# A Minibinder for a BolA Family Transcriptional Regulator

The target is a BolA family transcriptional regulator from Pelagibacteraceae bacterium.

Target sequence: MNLDNIKILLQDISQFEILEIIDNSAKHKGHTGVENSSTMLTHVELRILNKNNLNKIDIHRTIHKKLDSVFKFGLHSLEIKISNR

Starting binder, the first template: SPFKLRVNVFITEEDDDEDEENKKYYLYFRFEDMSKEEAIERIKEVAEKFGGLILDKDFSIEESEEDGGYTDILVEFKSKENLRDVARKILDAN

Co-folded model of the target and the binder:
Amino acid sequence: MNLDNIKILLQDISQFEILEIIDNSAKHKGHTGVENSSTMLTHVELRILNKNNLNKIDIHRTIHKKLDSVFKFGLHSLEIKISNR
Amino acid sequence: SPFKLRVNVFITEEDDDEDEENKKYYLYFRFEDMSKEEAIERIKEVAEKFGGLILDKDFSIEESEEDGGYTDILVEFKSKENLRDVARKILDAN
């Protein structure tokens, strides 16, 4: 699972805009540089533009539903930073 | 018990502000096969047990919804440190 998979899963969202998808997995590992190729995406940051003034819970629910498979493959933490302009 | 709880760390910022005091910090919880009341009690229990945090003093229930066998709870924290402490301990326990 990698960032391109996340981009694909989120690409059809029209209610708000995904500004940036950041892989923070390396910042949160105890042993930097020891990785298996199959399980490396554990910490992701999304930057969102809430151009339509959606309730925050609706944004979270939308993203959660789209990324359900990513959490099953080991996503440990998802940070969402919401901007209104 | 099998995968009934999903916890995500969400940090929401109001970017049309120029200072830190306007940032808001949220955790989003998604529970399977659990009523809203049960989910809120579980969050209270975890926040008190792992962080010593008190509902309506250190955190609050911002929104909650039941939908299709799921209960979603958005929890607001007064500080980023409290949020990260609770989130870390929940993730470590699950």
């Amino acid at each position: 699972m990698n960032l391109d998979n996340i981009k694909i899963l989120l690409q059809d969202i029209s209610q708000f805009e995904i500004l940036e998808i950041i892989d923070n997995s390396a910042k949160h590992k105890g042993h930097t540089g020891v990785e298996n190729s199959s399980t490396m995406l554990t910490h992701v940051e999304l930057r969102i533009l809430n151009k339509n003034n959606l309730n925050k819970i609706d944004i979270h629910r939308t993203i959660h539903k789209k990324l359900d498979s990513v959490f099953k493959f080991g996503l440990h933490s998802l940070e969402i930073k919401i901007s209104n302009r | 018990s099998p995968f009934k709880l999903r916890v995500n760390v969400f940090i929401t910022e109001e970017d049309d502000d120029e200072d830190e005091e306007n940032k808001k910090y949220y955790l989003y919880f998604r529970f399977e096969d659990m009523s809203k009341e049960e989910a809120i009690e579980r969050i209270k229990e975890v926040a008190e047990k792992f962080g010593g945090l008190i509902l309506d003093k250190d955190f609050s229930i911002e929104e909650s919804e039941e939908d299709g066998g799921y209960t979603d709870i958005l929890v607001e924290f007064k500080s980023k440190e409290n949020l990260r402490d609770v989130a870390r301990k929940i993730l470590d326990a699950n």

The structures and the binding effects described here all come from structure-based prediction; none has been measured.

## E14R

After the E14R mutation in the binder's first strand, does binding to the target go down?

Prediction: No, it stays level, and the template is unchanged. In the template, E14 forms a salt bridge with the target's K56 and a hydrogen bond to its N84. R14 has neither, and sits near the target's R85, a like charge. That looks like a poor trade on paper, so the contacts do not explain why modelled binding holds up.

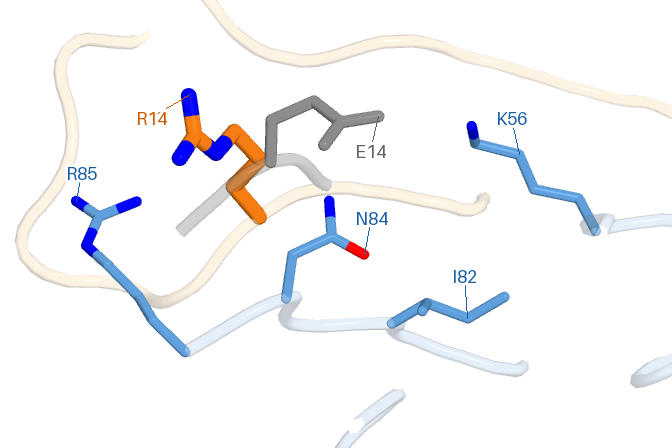
Close-up of E14R with the target's K56, I82, N84 and R85; the old side chain is gray, the new one orange and the target's residues blue. The close-ups each come from a single predicted structure, whose polar contacts are dashed; the text goes by what most predictions agree on, which may be fewer bonds.

## F10M and T12I

How does the variant with F10M and T12I, both in strand 1, stack up against the template on binding?

Prediction: Roughly level, so neither mutation is carried forward. F10 packs against the target's H60, H64, L78 and I80, and M10 touches the same four. T12 rests on K56 and I82; I12 keeps I82 but exchanges K56 for H60. One greasy side chain replaces another at position 10, which probably leaves that patch much as it was.

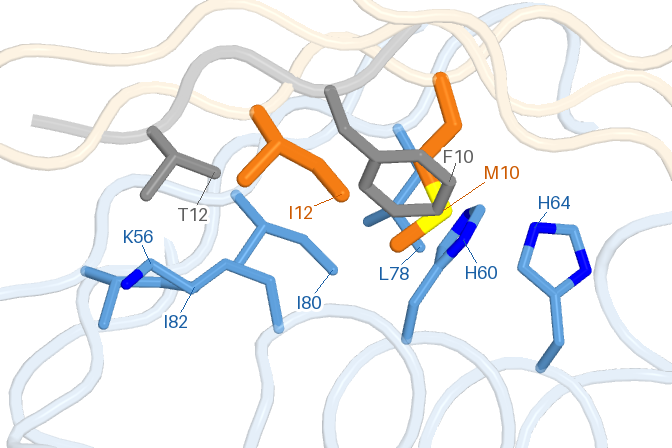
Close-up of F10M and T12I with the target's K56, H60, H64, L78, I80 and I82.

## F10W and L74W

Is the variant with F10W in strand 1 and L74W in strand 4 going to bind the target worse?

Prediction: No, about equally, and the template stays. W10 keeps only H60 of the four target residues that F10 touches. W74 still packs on I57 and H60 but loses K56. Nearby, the binder's E63 gains a salt bridge with the target's R61 while D67 loses its own. The larger aromatic rings bring no wider contact, and the gains and losses may roughly cancel.

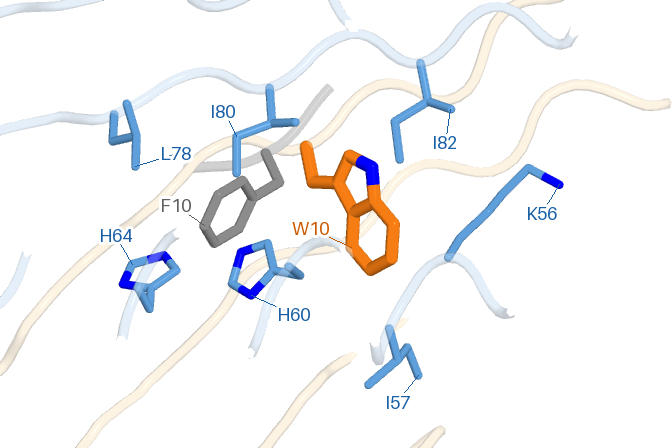
Close-up of F10W with the target's K56, I57, H60, H64, L78, I80 and I82.

## D16T and S64D

Tell me whether D16T, in a loop, and S64D, in strand 3, leave the binder binding the target better or worse than the template.

Prediction: Neither; binding looks about equal, and the template is kept. Position 16 has no steady contact with the target before or after. S64 only grazes the target's I57, and D64 does not reach it. The neighbors shift more: E63 no longer packs on I57, and E65 loses its salt bridge with R61. With the mutated residues so far from the action, a small effect is unsurprising.

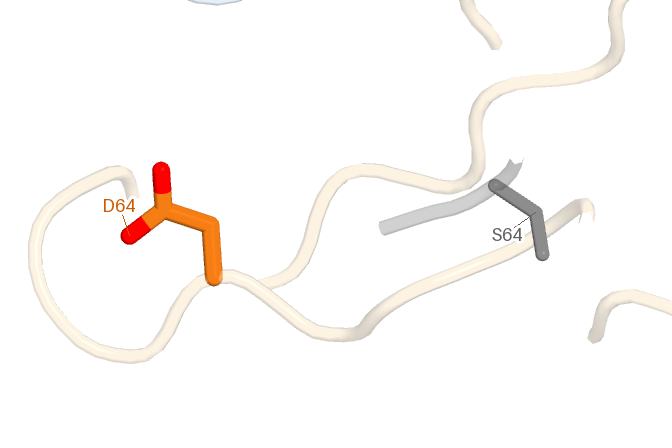
Close-up of S64D, with the old binder laid onto the new pose and no target residue close enough to be drawn.

## N8S and I11N

Tell me if N8S and I11N, both in strand 1, compromise binding.

Prediction: No, binding is intact, though the template does not change. N8 hydrogen-bonds to the target's H64 and packs on H64 and F71. S8 hydrogen-bonds to both H60 and H64 but gives up F71. At position 11, the backbone hydrogen bonding with I80 disappears, and N11 merely brushes I80, K81 and I82. The extra polar contact from S8 may offset what is lost, but the pair cannot show this.

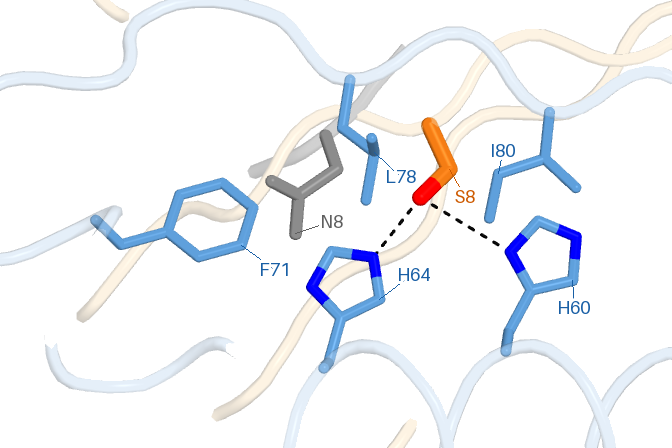
Close-up of N8S with the target's H60, H64, F71, L78 and I80.

## Y28F and E63N

With Y28F in strand 2 and E63N in strand 3, does binding to the target go down?

Prediction: No, it stays level; the template carries on without them. Y28 packs on the target's H60, R61 and H64, and F28 does the same. E63 and N63 both pack on I57. The phenylalanine keeps the aromatic ring and loses only the hydroxyl, which makes no listed hydrogen bond to the target, so similar binding is plausible.

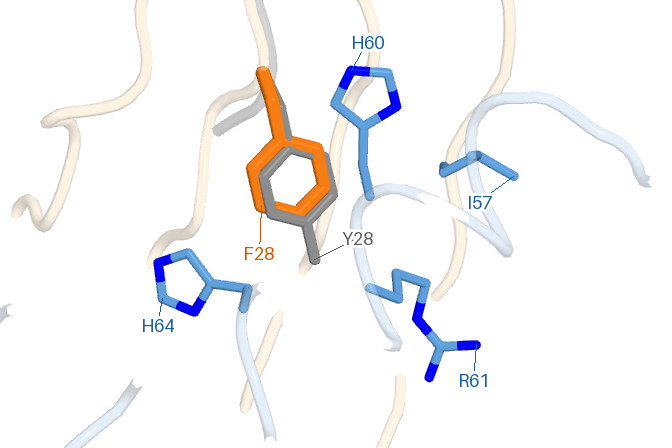
Close-up of Y28F with the target's I57, H60, R61 and H64.

## E63K and L74H

How does the variant with E63K in strand 3 and L74H in strand 4 stack up against the template on binding?

Prediction: Behind it, so the template remains. Before the change, E63 packs on the target's I57, and L74 on K56, I57 and H60. The model gives no trustworthy placement for the variant, so its new contacts cannot be read. One possible reason is charge: K63 puts a positive group near the target's K56 and R61. The part played by L74H is unknown.

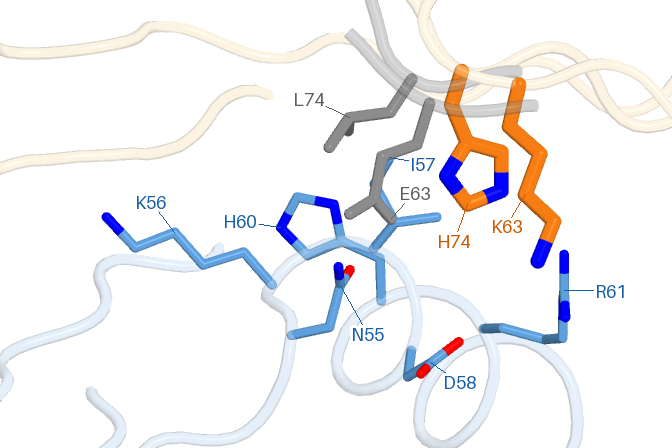
Close-up of E63K and L74H with the target's N55, K56, I57, D58, H60 and R61.

## Y28F and L74V

Is the variant with Y28F in strand 2 and L74V in strand 4 going to bind the target worse?

Prediction: No, about equally, and the template stands. F28 now packs on the target's I57 and H60, no longer on R61 or H64. The shorter V74 keeps K56 and I57 but loses H60. Elsewhere, E63 packs on K56 and hydrogen-bonds to its backbone, while F10 loses I80 and L91 loses H76. These gains and losses may balance.

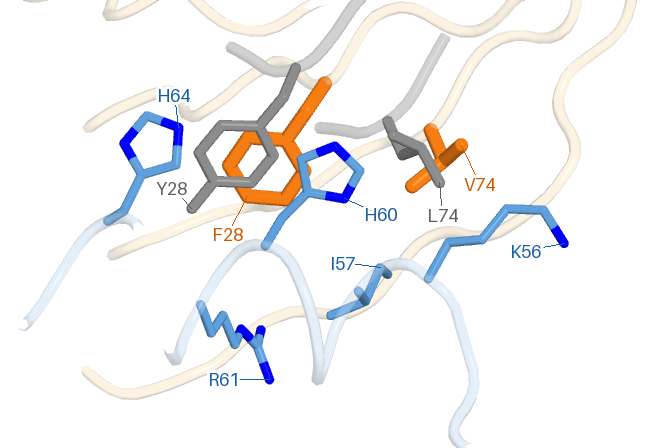
Close-up of Y28F and L74V with the target's K56, I57, H60, R61 and H64.

## F10T

Tell me whether F10T, in strand 1, leaves the binder binding the target better or worse than the template.

Prediction: Better, and by a large margin; F10T enters the template. Although smaller, T10 still packs on the target's H60, L78 and I80, and it now hydrogen-bonds to H64 where F10 only packed. E14 also gains contact with I82, while N8 loses its hydrogen bond to H64 and L91 its contact with H76. A likely reason is that threonine is polar enough to pair with H64 yet still touches the greasy residues beside it.

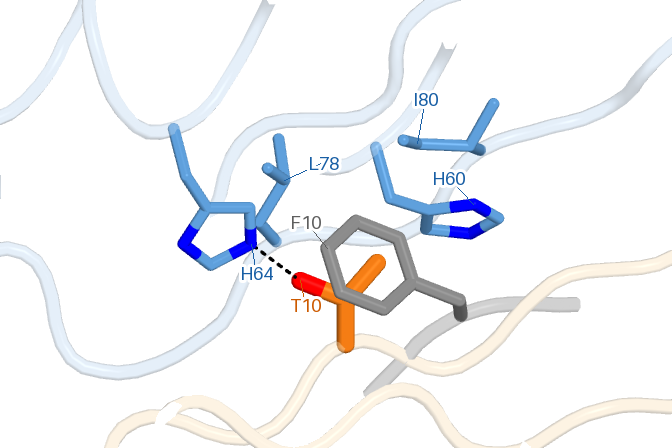
Close-up of F10T with the target's H60, H64, L78 and I80.

## I11L

Tell me if I11L, in strand 1, compromises binding.

Prediction: Yes, binding is compromised, and I11 stays in the template. Yet L11 keeps the backbone hydrogen bonding with the target's L78 and I80, and even adds packing on E79. The listed contacts therefore do not explain the loss.

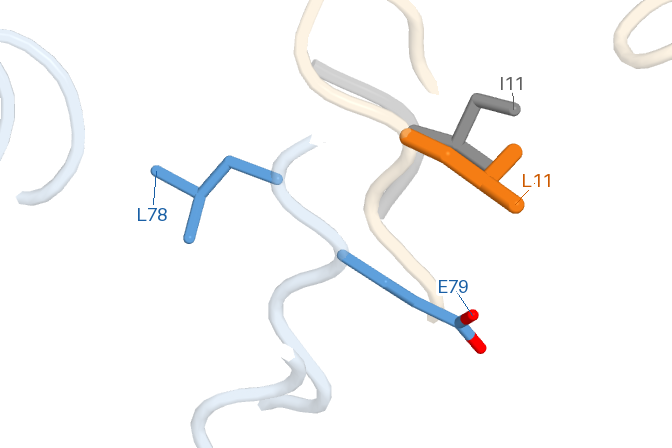
Close-up of I11L with the target's L78 and E79.

## E65H

After the E65H mutation in strand 3, does binding to the target go down?

Prediction: No, it stays level, so E65 remains in the template. E65 forms a salt bridge with the target's R61 but lies near D58, a like charge. H65 hydrogen-bonds to R61 and packs on it instead. D17 gains contact with R85, and D67 loses its salt bridge with K65. One kind of polar contact with R61 may simply stand in for another.

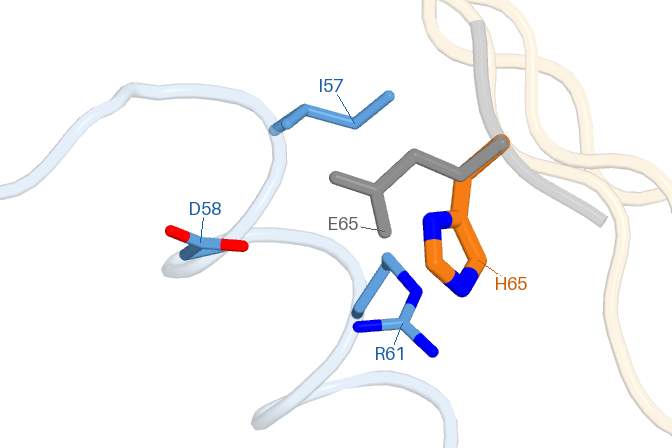
Close-up of E65H with the target's I57, D58 and R61.

## N8R and Y28F

How does the variant with N8R in strand 1 and Y28F in strand 2 stack up against the template on binding?

Prediction: Ahead of it, and both mutations join the template. N8 packs on the target's F71; R8 keeps that contact and adds a salt bridge with D68. F28 retains H60, R61 and H64 and picks up I57. Y70 gains a hydrogen bond to D68, while R30 loses its packing on H64. Opposite charges at R8 and D68 probably help, but no variant separates N8R from Y28F on this template.

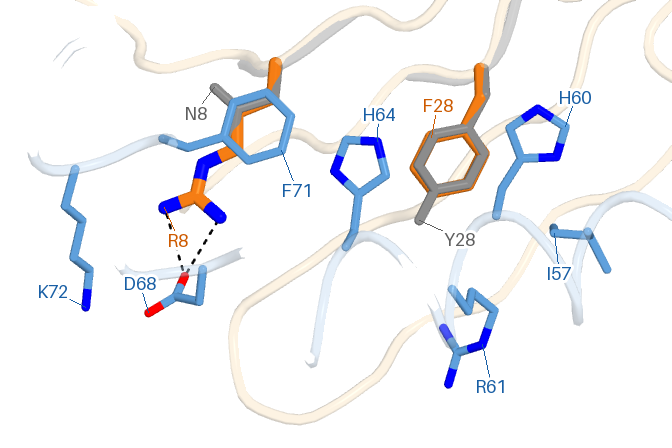
Close-up of Y28F and N8R with the target's I57, H60, R61, H64, D68, F71 and K72.

## E65V and L83M

Is the variant with E65V in strand 3 and L83M in helix 2 going to bind the target worse?

Prediction: No, better, and both mutations are carried forward. In the current template E65 only grazes the target's I57 and R61, whereas V65 packs on R61. Position 83 has no steady target contact with either side chain. I11 also gains packing on E79. The firmer contact at 65 may contribute, but the two mutations were never tried apart, so the credit stays shared.

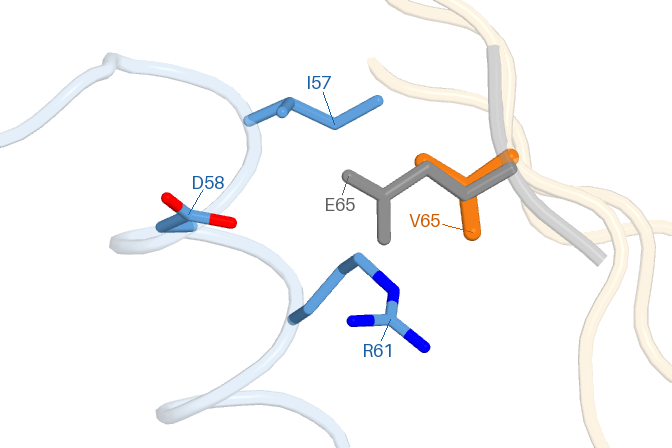
Close-up of E65V with the target's I57, D58 and R61.

## V65Y

Tell me whether V65Y, in strand 3, leaves the binder binding the target better or worse than the template.

Prediction: Neither; binding looks about equal, and V65 is kept. Both V65 and Y65 pack on the target's R61, and D17 loses its contact with R85. The larger aromatic side chain reaches no additional target residue, which may be why it brings no advantage.

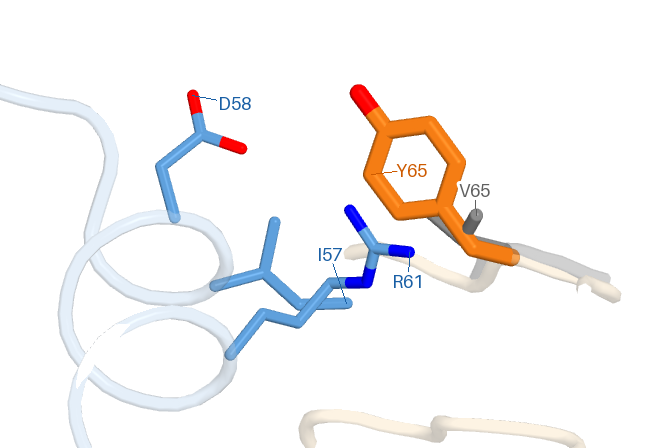
Close-up of V65Y with the target's I57, D58 and R61.

## D67Y

Tell me if D67Y, in strand 3, compromises binding.

Prediction: No, binding is intact, and the template keeps D67. D67 forms a salt bridge with the target's R61, which Y67 only skims. The binder's D72 also pairs with R61 in the template, so the loss of one acid may be tolerated.

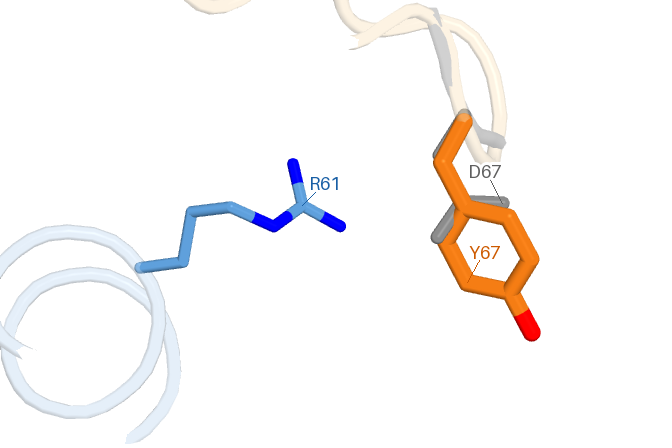
Close-up of D67Y with the target's R61.

## S64P

After the S64P mutation in strand 3, does binding to the target go down?

Prediction: No, it stays level, and S64 remains. S64 lightly touches the target's I57, and P64 does not. F28 and E63 also lose their packing on I57, while L91 gains contact with S77. Position 64 contributes little contact to begin with, which fits the small effect.

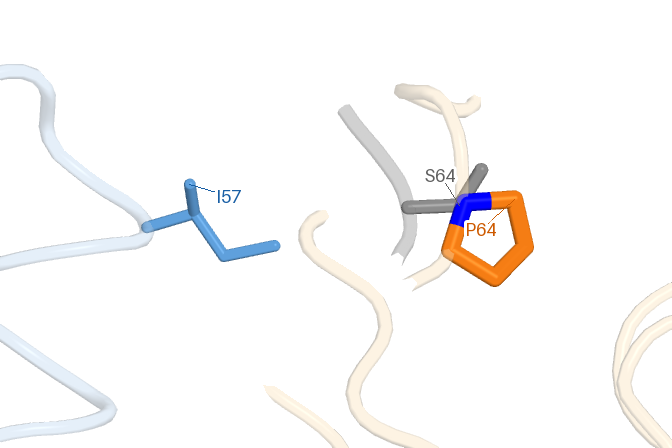
Close-up of S64P with the target's I57.

## The final design

The best design overall is the last template, which carries N8R, F10T, Y28F, E65V and L83M. Its binding is predicted to be far better than that of the starting binder, and its modelled interface is confident.

Final binder sequence: SPFKLRVRVTITEEDDDEDEENKKYYLFFRFEDMSKEEAIERIKEVAEKFGGLILDKDFSIEESVEDGGYTDILVEFKSKENMRDVARKILDAN

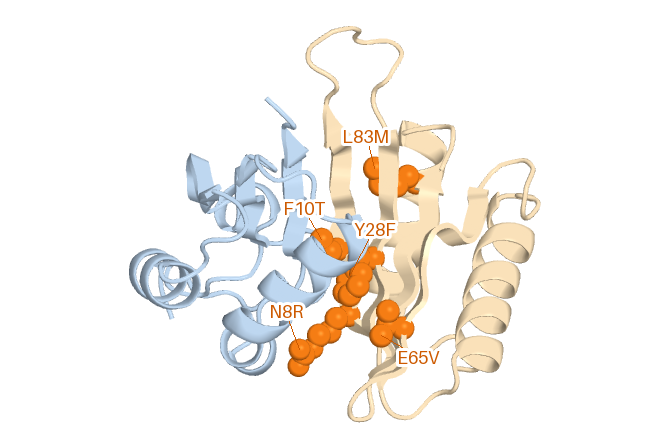
The whole final complex, with the target pale blue, the binder pale orange and the side chains that differ from the start shown as orange spheres.

## What this target wants from a binder

The predictions favor a first strand that lies along the target's L78 to I82 and makes backbone hydrogen bonds there. Within it, position 10 gives the clearest lesson: a small side chain that is partly polar, threonine, is strongly preferred over phenylalanine, while methionine and tryptophan, each tried with a partner, bring no gain. Position 11 is best left as isoleucine, since leucine alone is predicted to weaken binding; asparagine, tried with N8S, holds level.

At position 8, a positive side chain suits the target's D68 and can still pack on F71, though its benefit was seen only together with Y28F. An aromatic residue at 28 fits around H60, and phenylalanine serves at least as well as tyrosine in the pairs tried.

The target's R61 draws acids such as D67 and D72, but no single partner looks essential: D67Y holds level. At 65, valine came in with a gain shared with L83M, and tyrosine does no better. Position 74 accepts valine or tryptophan in level pairs, so a greasy side chain facing K56 and I57 is a sensible choice.

What to avoid is less certain. Lysine at 63 together with histidine at 74 is predicted to hurt, and adding positive charge near K56 and R61 is a reasonable suspect. Charge alone is no sure guide, however, because E14R costs nothing in the predictions. Nor is size: larger aromatics at 10, 65 and 74 bring no predicted gain. Positions 16 and 64, which barely meet the target, offer little to work with.